A binder to this site on the GyrI-like small molecule binding domain-containing protein from Methanobacterium faces a mixed surface. Methionine, isoleucine and tyrosine side chains lie among glutamates and other polar groups, spread over helix, strand and loop, and covering the former risks cutting the latter off from water.

Target sequence: MSIEIGNRVFDGPHLLKDWDPLNFPSIYAILMKPDPKNEPESYQLLYICESSEFSELESGLDHPQYEYWFKEAGFKSNVYIGAHVMPNSTFEDRKLLKNALISMYEPVCNSQSNAP

Starting nanobody (VHH): QVQLQESGGGLVQPGGSLRLSCAASGRISSSDAMSWFRQAPGKEREFVATAHWGSGRIFYADSVQGRFTVSRDNAKNTVYLQMNSLKPEDTAVYYCAIINKRRISSGGEYWGQGTQVTVSS

The predicted pose of the binder on its target:
């Protein structure tokens, strides 16, 4: 199963509560469904990060930002994750893609940390 | 349903300028952004610039910051990419896209066919 975000193919989306971090260089996209009852196939991007943010975590639910993702999503089973694996990428390669996706989508959980 | 048509590509010498246009047919919502991407041979498509329709915010990739400018003509549903101080590394097919941040993977993304920009002496 895959989803295209910013012309990149992401594996998923998977329910975050059922997802275990992978040990591959990646960009992760945290998503929610804005209208899960009426538009169950539509997602909104909450947060974009590169894989090092998950490297020491046993579960995606352990991420320091999970509380904010949950608040936006409304309930635990409305927090999703997609993974874009970037084999042989450097941290700077992943940072470049991350910043592009933040610019394209303005994810609410990324933008709030960048206020002046 | 939105359809996109890019125009304005061509051949130009280093240091020159080109203006690309992307015309959208159909409605553009406040959750949409009109974005420019480019793809050089053998490389992945990369982000160039975006203009958010609701907020009006405009963002640029670092590689084009200060050389490229995005503008909008709301009456024509058109976004322009003014490309100045062009370099050979700007050579690529340039694509326009509309991306809806609330409808990812459900008819919220539309792409144009691309227009070729070639910068060489």
């Amino acid at each position: 199963m895959s989803i295209e975000i910013g012309n990149r193919v992401f594996d998923g989306p998977h329910l975050l509560k059922d997802w275990d971090p992978l040990n591959f260089p990646s960009i992760y996209a945290i998503l929610m469904k804005p209208d899960p009852k009426n538009e169950p196939e539509s997602y909104q991007l909450l947060y974009i990060c590169e894989s090092s943010e998950f490297s020491e975590l046993e579960s995606g639910l352990d991420h320091p930002q999970y509380e904010y993702w949950f608040k936006e999503a409304g309930f635990k089973s409305n927090v999703y994750i997609g993974a874009h694996v970037m084999p042989n990428s450097t941290f700077e390669d992943r940072k470049l893609l991350k910043n592009a996706l933040i610019s394209m989508y303005e994810p609410v959980c990324n933008s709030q940390s960048n206020a002046p | 349903q939105v359809q996109l048509q890019e125009s304005g590509g061509g051949l130009v010498q280093p240091g020159g300028s080109l203006r690309l246009s992307c015309a959208a047919s159909g409605r553009i919502s406040s959750s949409d952004a009109m974005s420019w991407f480019r793809q050089a041979p053998g490389k992945e498509r990369e982000f160039v610039a975006t203009a958010h329709w609701g907020s009006g915010r405009i963002f640029y990739a670092d590689s084009v910051q200060g050389r490229f400018t995005v503008s909008r003509d709301n009456a024509k549903n058109t976004v322009y990419l003014q490309m100045n101080s062009l370099k050979p590394e700007d050579t690529a097919v340039y694509y326009c896209a509309i991306i809806n941040k609330r409808r990812i993977s459900s008819g919220g993304e539309y792409w144009g066919q691309g227009t070729q920009v070639t910068v060489s002496s």

All structures and binding effects described here are computed, and none is measured. Residues are numbered sequentially along each chain, without an antibody numbering scheme. Each mutant carries substitutions in the binder and is compared with the baseline, the best design up to that point.

K101Q replaces a CDR3 lysine that rests on target Tyr105 and forms a salt bridge with target Glu106. The substitution is predicted to be tolerated, without gain, and is not kept. Glutamine still lies against the tyrosine and hydrogen-bonds to its backbone, which may offset the lost ion pair.

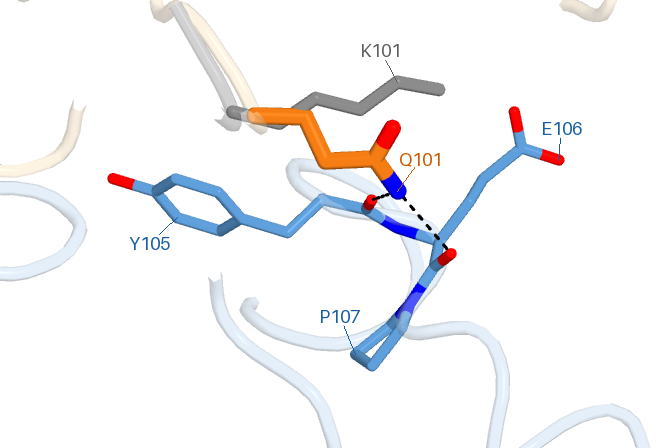
K101Q, with the old side chain in gray, the new one in orange, and target Tyr105, Glu106 and Pro107 in blue. These views use one predicted model apiece and draw its polar contacts as dashes; only those that persist from model to model count as bonds in the text.

H52N and S105A are made together. In CDR2, His52 hydrogen-bonds to the backbone of target Ser103 and contacts target Tyr105 and Glu106, while CDR3 Ser105 touches target Ile3. Computed binding is essentially unchanged, so the baseline stands. Asparagine preserves the hydrogen bond but loses the tyrosine, alanine still reaches the isoleucine, and binder Ser55 gains a hydrogen bond to target Glu106, suggesting an even exchange.

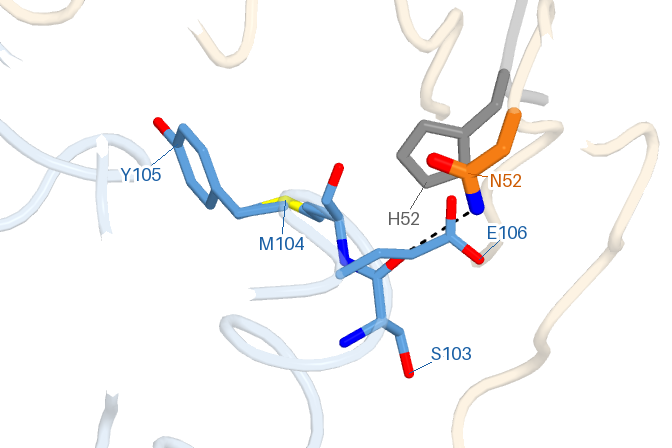
H52N beside target Ser103, Met104, Tyr105 and Glu106.

S35K lengthens a CDR1 serine that only grazes target Met104. Computed binding goes down sharply. Lysine pairs with target Glu106 and hydrogen-bonds to the backbone of target Ser103 and Met104. However, binder Phe47 loses target Ala100 and Met104, and binder Arg45 loses its backbone hydrogen bond to target Arg8. Making room for lysine probably unseats the framework.

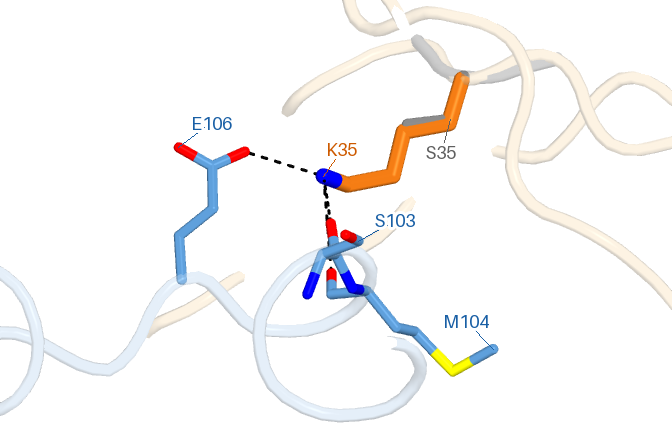
S35K near target Ser103, Met104 and Glu106, with the old binder superimposed on the new pose.

G108A adds a methyl group at a CDR3 position with no persistent target contact. This is computed to be favorable, and the mutant becomes the baseline. Alanine has no lasting partner either; nearby, binder Ser105 gains contact with target Ser42 and binder Arg102 loses its hydrogen bond to target Gln44. The contacts do not explain the gain, though alanine may stiffen the loop.

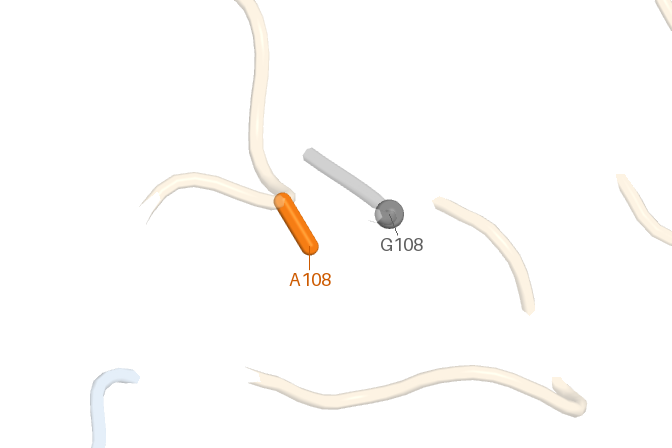
G108A, with no target residue close enough to be drawn.

E109Q neutralizes a CDR3 glutamate that sits near target Glu4 and hydrogen-bonds to target Tyr105 and the backbone of target Gly6 and Asn7. Computed binding goes up, and the substitution is carried forward. Glutamine hydrogen-bonds to target Glu4, Tyr105 and the Gly6 backbone, so the amide likely turns a repulsion into an attraction. The framework also gains contacts with target Asn7, although binder Glu44 loses its salt bridge to target Arg8.

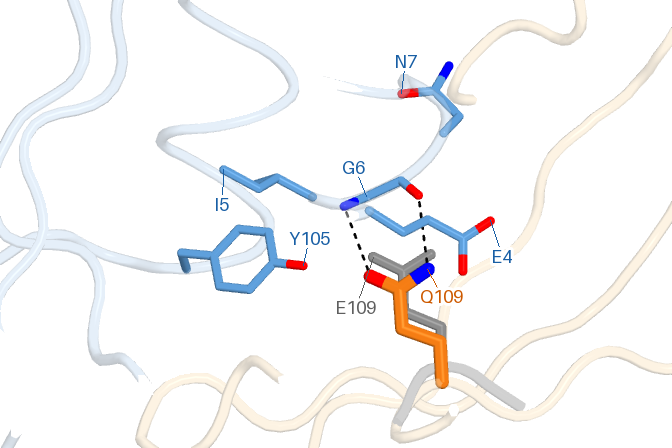
E109Q among target Glu4, Ile5, Gly6, Asn7 and Tyr105.

F59M removes a CDR2 aromatic ring lying against target Ser103 and Glu106. The change is predicted to be damaging and is dropped. Methionine retains only the serine contact, perhaps because a flexible chain covers less of this patch than a flat ring.

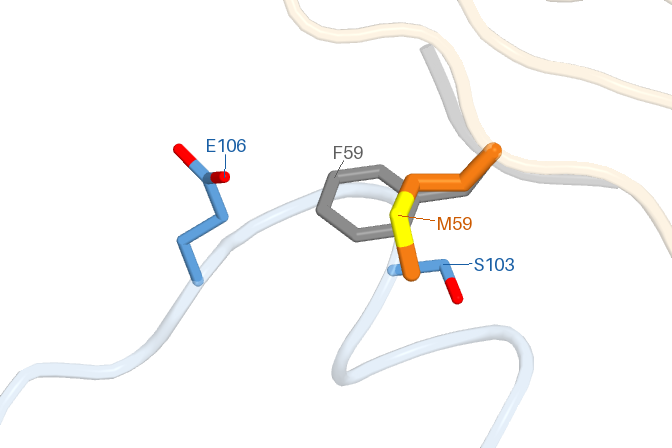
F59M beside target Ser103 and Glu106.

R57H exchanges the CDR2 arginine that forms a salt bridge with target Glu106. It is computed to be unfavorable. Histidine touches the glutamate and hydrogen-bonds to it, but a shorter, mostly neutral side chain is probably a poor replacement for the charged partner.

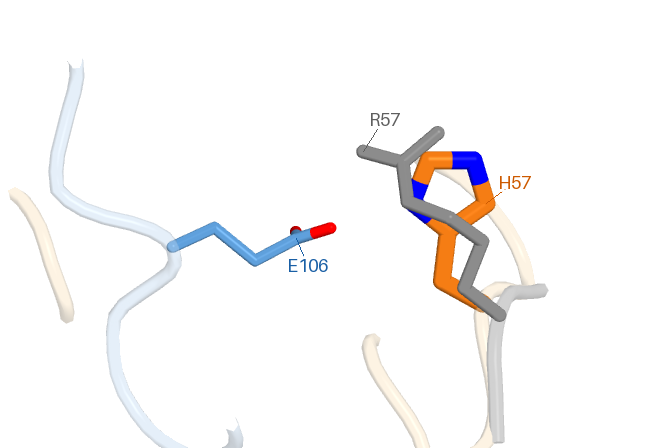
R57H and target Glu106.

S105K places a positive charge where the CDR3 serine now contacts target Ser42. Computed binding hardly moves, and serine stays. Lysine only brushes target Ile3, Glu41 and Ser42 and forms no salt bridge, so it may remain largely in solvent.

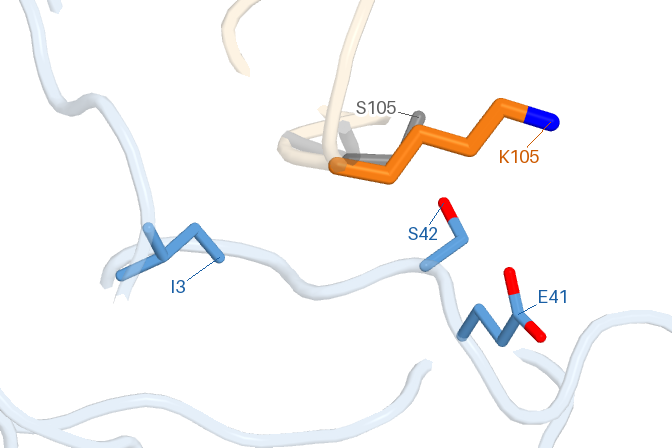
S105K near target Ile3, Glu41 and Ser42.

I99E alters a CDR3 isoleucine nestled against target Met104 and Tyr105. The mutant is predicted to be severely damaged in binding. Glutamate hydrogen-bonds to the tyrosine but leaves the methionine, and binder Thr50 and Ile104 lose packing with target Ser103 and Tyr43, respectively. Stripping water from a carboxylate in this nonpolar setting likely costs more than the hydrogen bond returns.

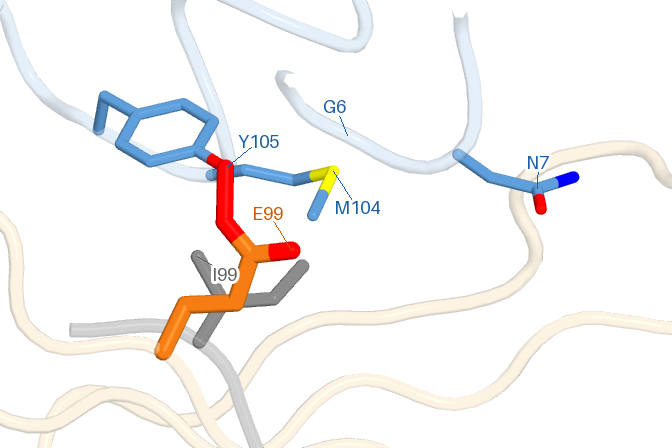
I99E with target Gly6, Asn7, Met104 and Tyr105.

F59L puts a branched aliphatic group in place of the CDR2 ring covering target Ser103 and Glu106. Computed binding goes down. Like methionine, leucine keeps the serine and loses the glutamate, suggesting that hydrophobicity alone is insufficient here.

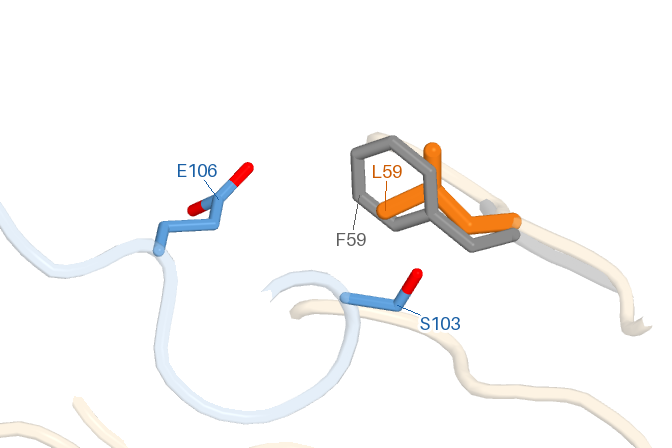
F59L beside target Ser103 and Glu106.

A33S and I99P together change a CDR1 alanine at the fringe of target Met104 and the CDR3 isoleucine against target Met104 and Tyr105. The pair is computed to be highly unfavorable. No reliable binding pose emerges, so new contacts cannot be assigned. Proline could distort the base of CDR3, but the two effects are not separated.

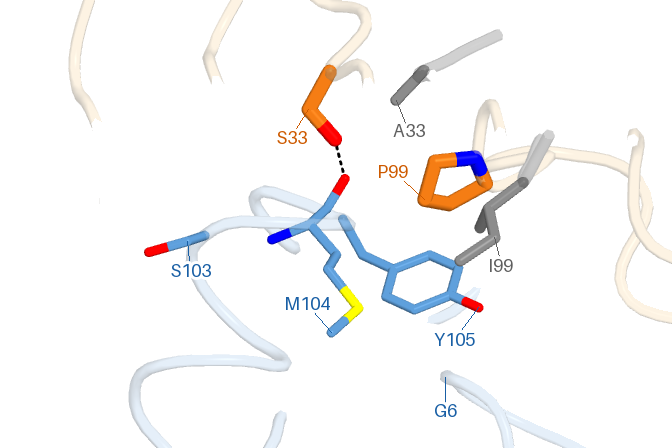
I99P and A33S with target Gly6, Ser103, Met104 and Tyr105.

R103L replaces a CDR3 arginine that, in this baseline, only skims target Glu39, Ser42 and Tyr43. It is predicted to be tolerated but is not adopted. Leucine settles against target Ser42, while binder Ile99 loses target Met104 and binder Gln109 loses its hydrogen bond to target Tyr105. These and other small shifts may cancel.

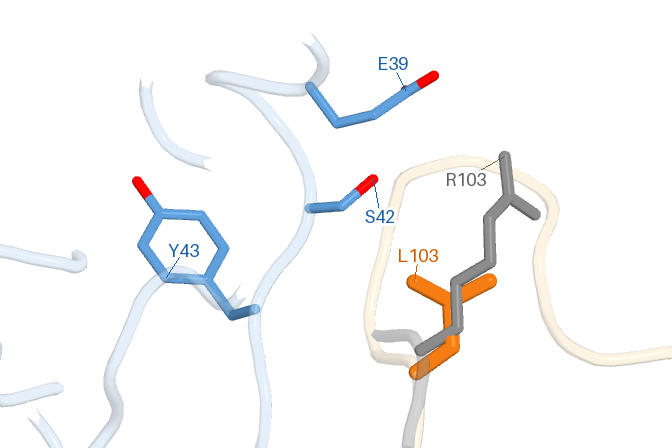
R103L near target Glu39, Ser42 and Tyr43.

A33D and K101E introduce two carboxylates, at the CDR1 alanine bordering target Met104 and the CDR3 lysine engaging target Tyr105 and Glu106. Computed binding falls steeply, and the binder cannot be placed with confidence. Repulsion from target Glu106 is plausible, although neither substitution can be blamed individually.

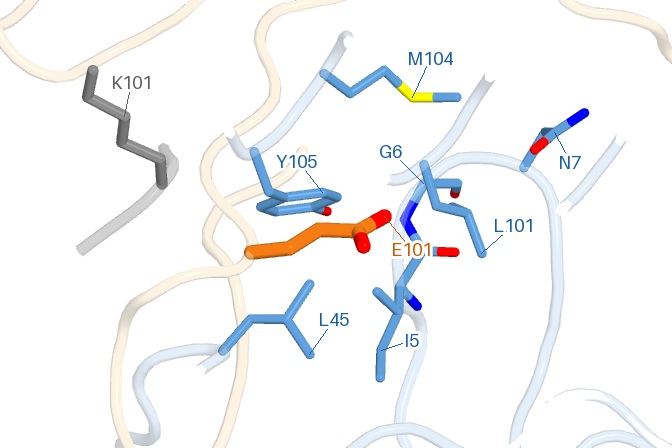
K101E superimposed on the earlier design's pose, with surrounding target residues including Leu45, Met104 and Tyr105.

R102Y and S105G both lie in CDR3, where the arginine makes glancing contact with target Pro34, Tyr43 and Gln44 and the serine touches target Ser42. The combination is predicted to be advantageous and becomes the baseline. Tyrosine rests on target Gln44, as does binder Ile104, while glycine makes little contact. Binder His52 and Arg57 gain packing with target Tyr105 and Glu106, respectively, and binder Lys101 lets go of both. The loop may seat better, but the credit belongs to the pair.

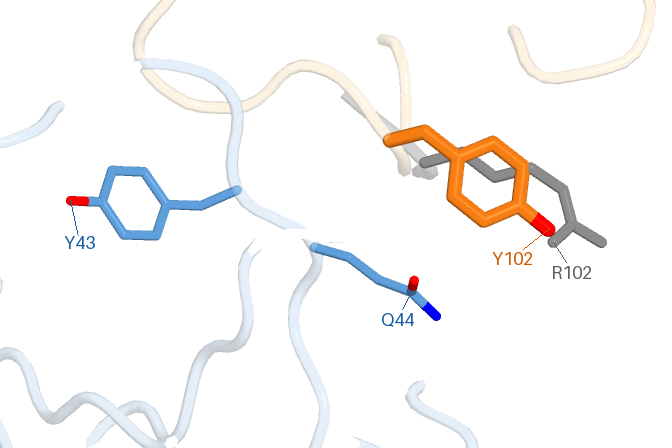
R102Y beside target Tyr43 and Gln44.

T50I and G105S change a CDR2 threonine touching target Ser103 and the CDR3 glycine loosely adjoining target Ile3 and Glu41. This mutant is computed to be unfavorable. Isoleucine contacts target Met104 instead, and serine remains peripheral. The packing just gained by binder His52, Arg57 and Ile104 disappears, which may outweigh new hydrogen bonds to target Glu4. Either substitution could be responsible.

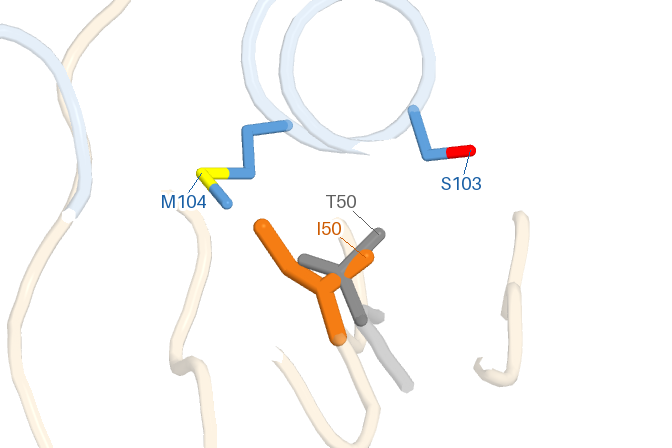
T50I with target Ser103 and Met104.

F59K substitutes a cation for the CDR2 ring on target Ser103 and Glu106. Computed binding holds about level, and phenylalanine is retained. Lysine contacts only the serine, as methionine and leucine do on an earlier baseline. Longer-range attraction to the glutamate may compensate, although no salt bridge appears.

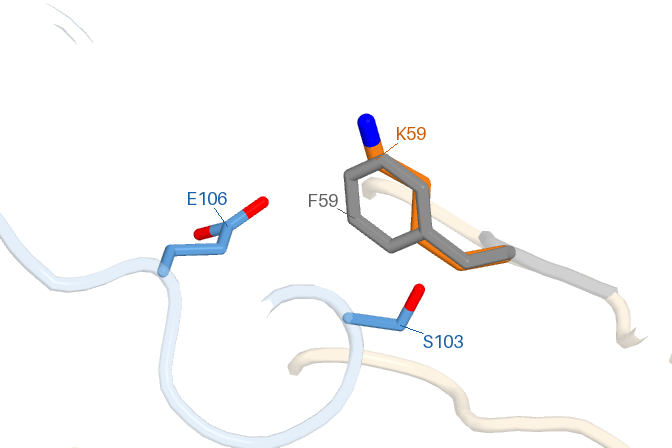
F59K beside target Ser103 and Glu106.

The best design overall carries R102Y, S105G, G108A and E109Q. Its computed binding is far better than that of the starting nanobody, and its interface is predicted with confidence.

Final sequence: QVQLQESGGGLVQPGGSLRLSCAASGRISSSDAMSWFRQAPGKEREFVATAHWGSGRIFYADSVQGRFTVSRDNAKNTVYLQMNSLKPEDTAVYYCAIINKYRIGSGAQYWGQGTQVTVSS

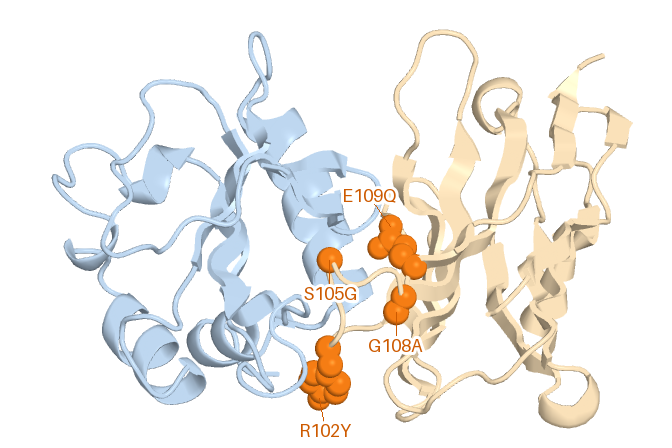
The final complex, with the target in pale blue, the binder in pale orange, and side chains that differ from the start as orange spheres.

The predictions favor a binder that covers the target's helical Ser103, Met104 and Tyr105 with uncharged side chains, supplied here by Phe37, Phe47, Thr50, His52 and the nonpolar Ile99. Target Glu106 is well served by arginine at binder position 57 and phenylalanine at 59, where lysine is also tolerated; the salt bridge from binder Lys101 appears dispensable. In CDR3, Ile104, never itself varied, sits among target Ile3, Tyr43, Gln44, Leu45 and Tyr105 and pairs with the Tyr43 backbone. That loop fares best with a neutral amide at 109 facing target Glu4, alanine at 108, and tyrosine at 102 combined with glycine at 105, while its positions 103 and 105 accept some variety. The predictions disfavor lysine at binder position 35, methionine or leucine at 59, a carboxylate at 99 or 109, and the paired changes that bring proline to 99 or acids to 33 and 101.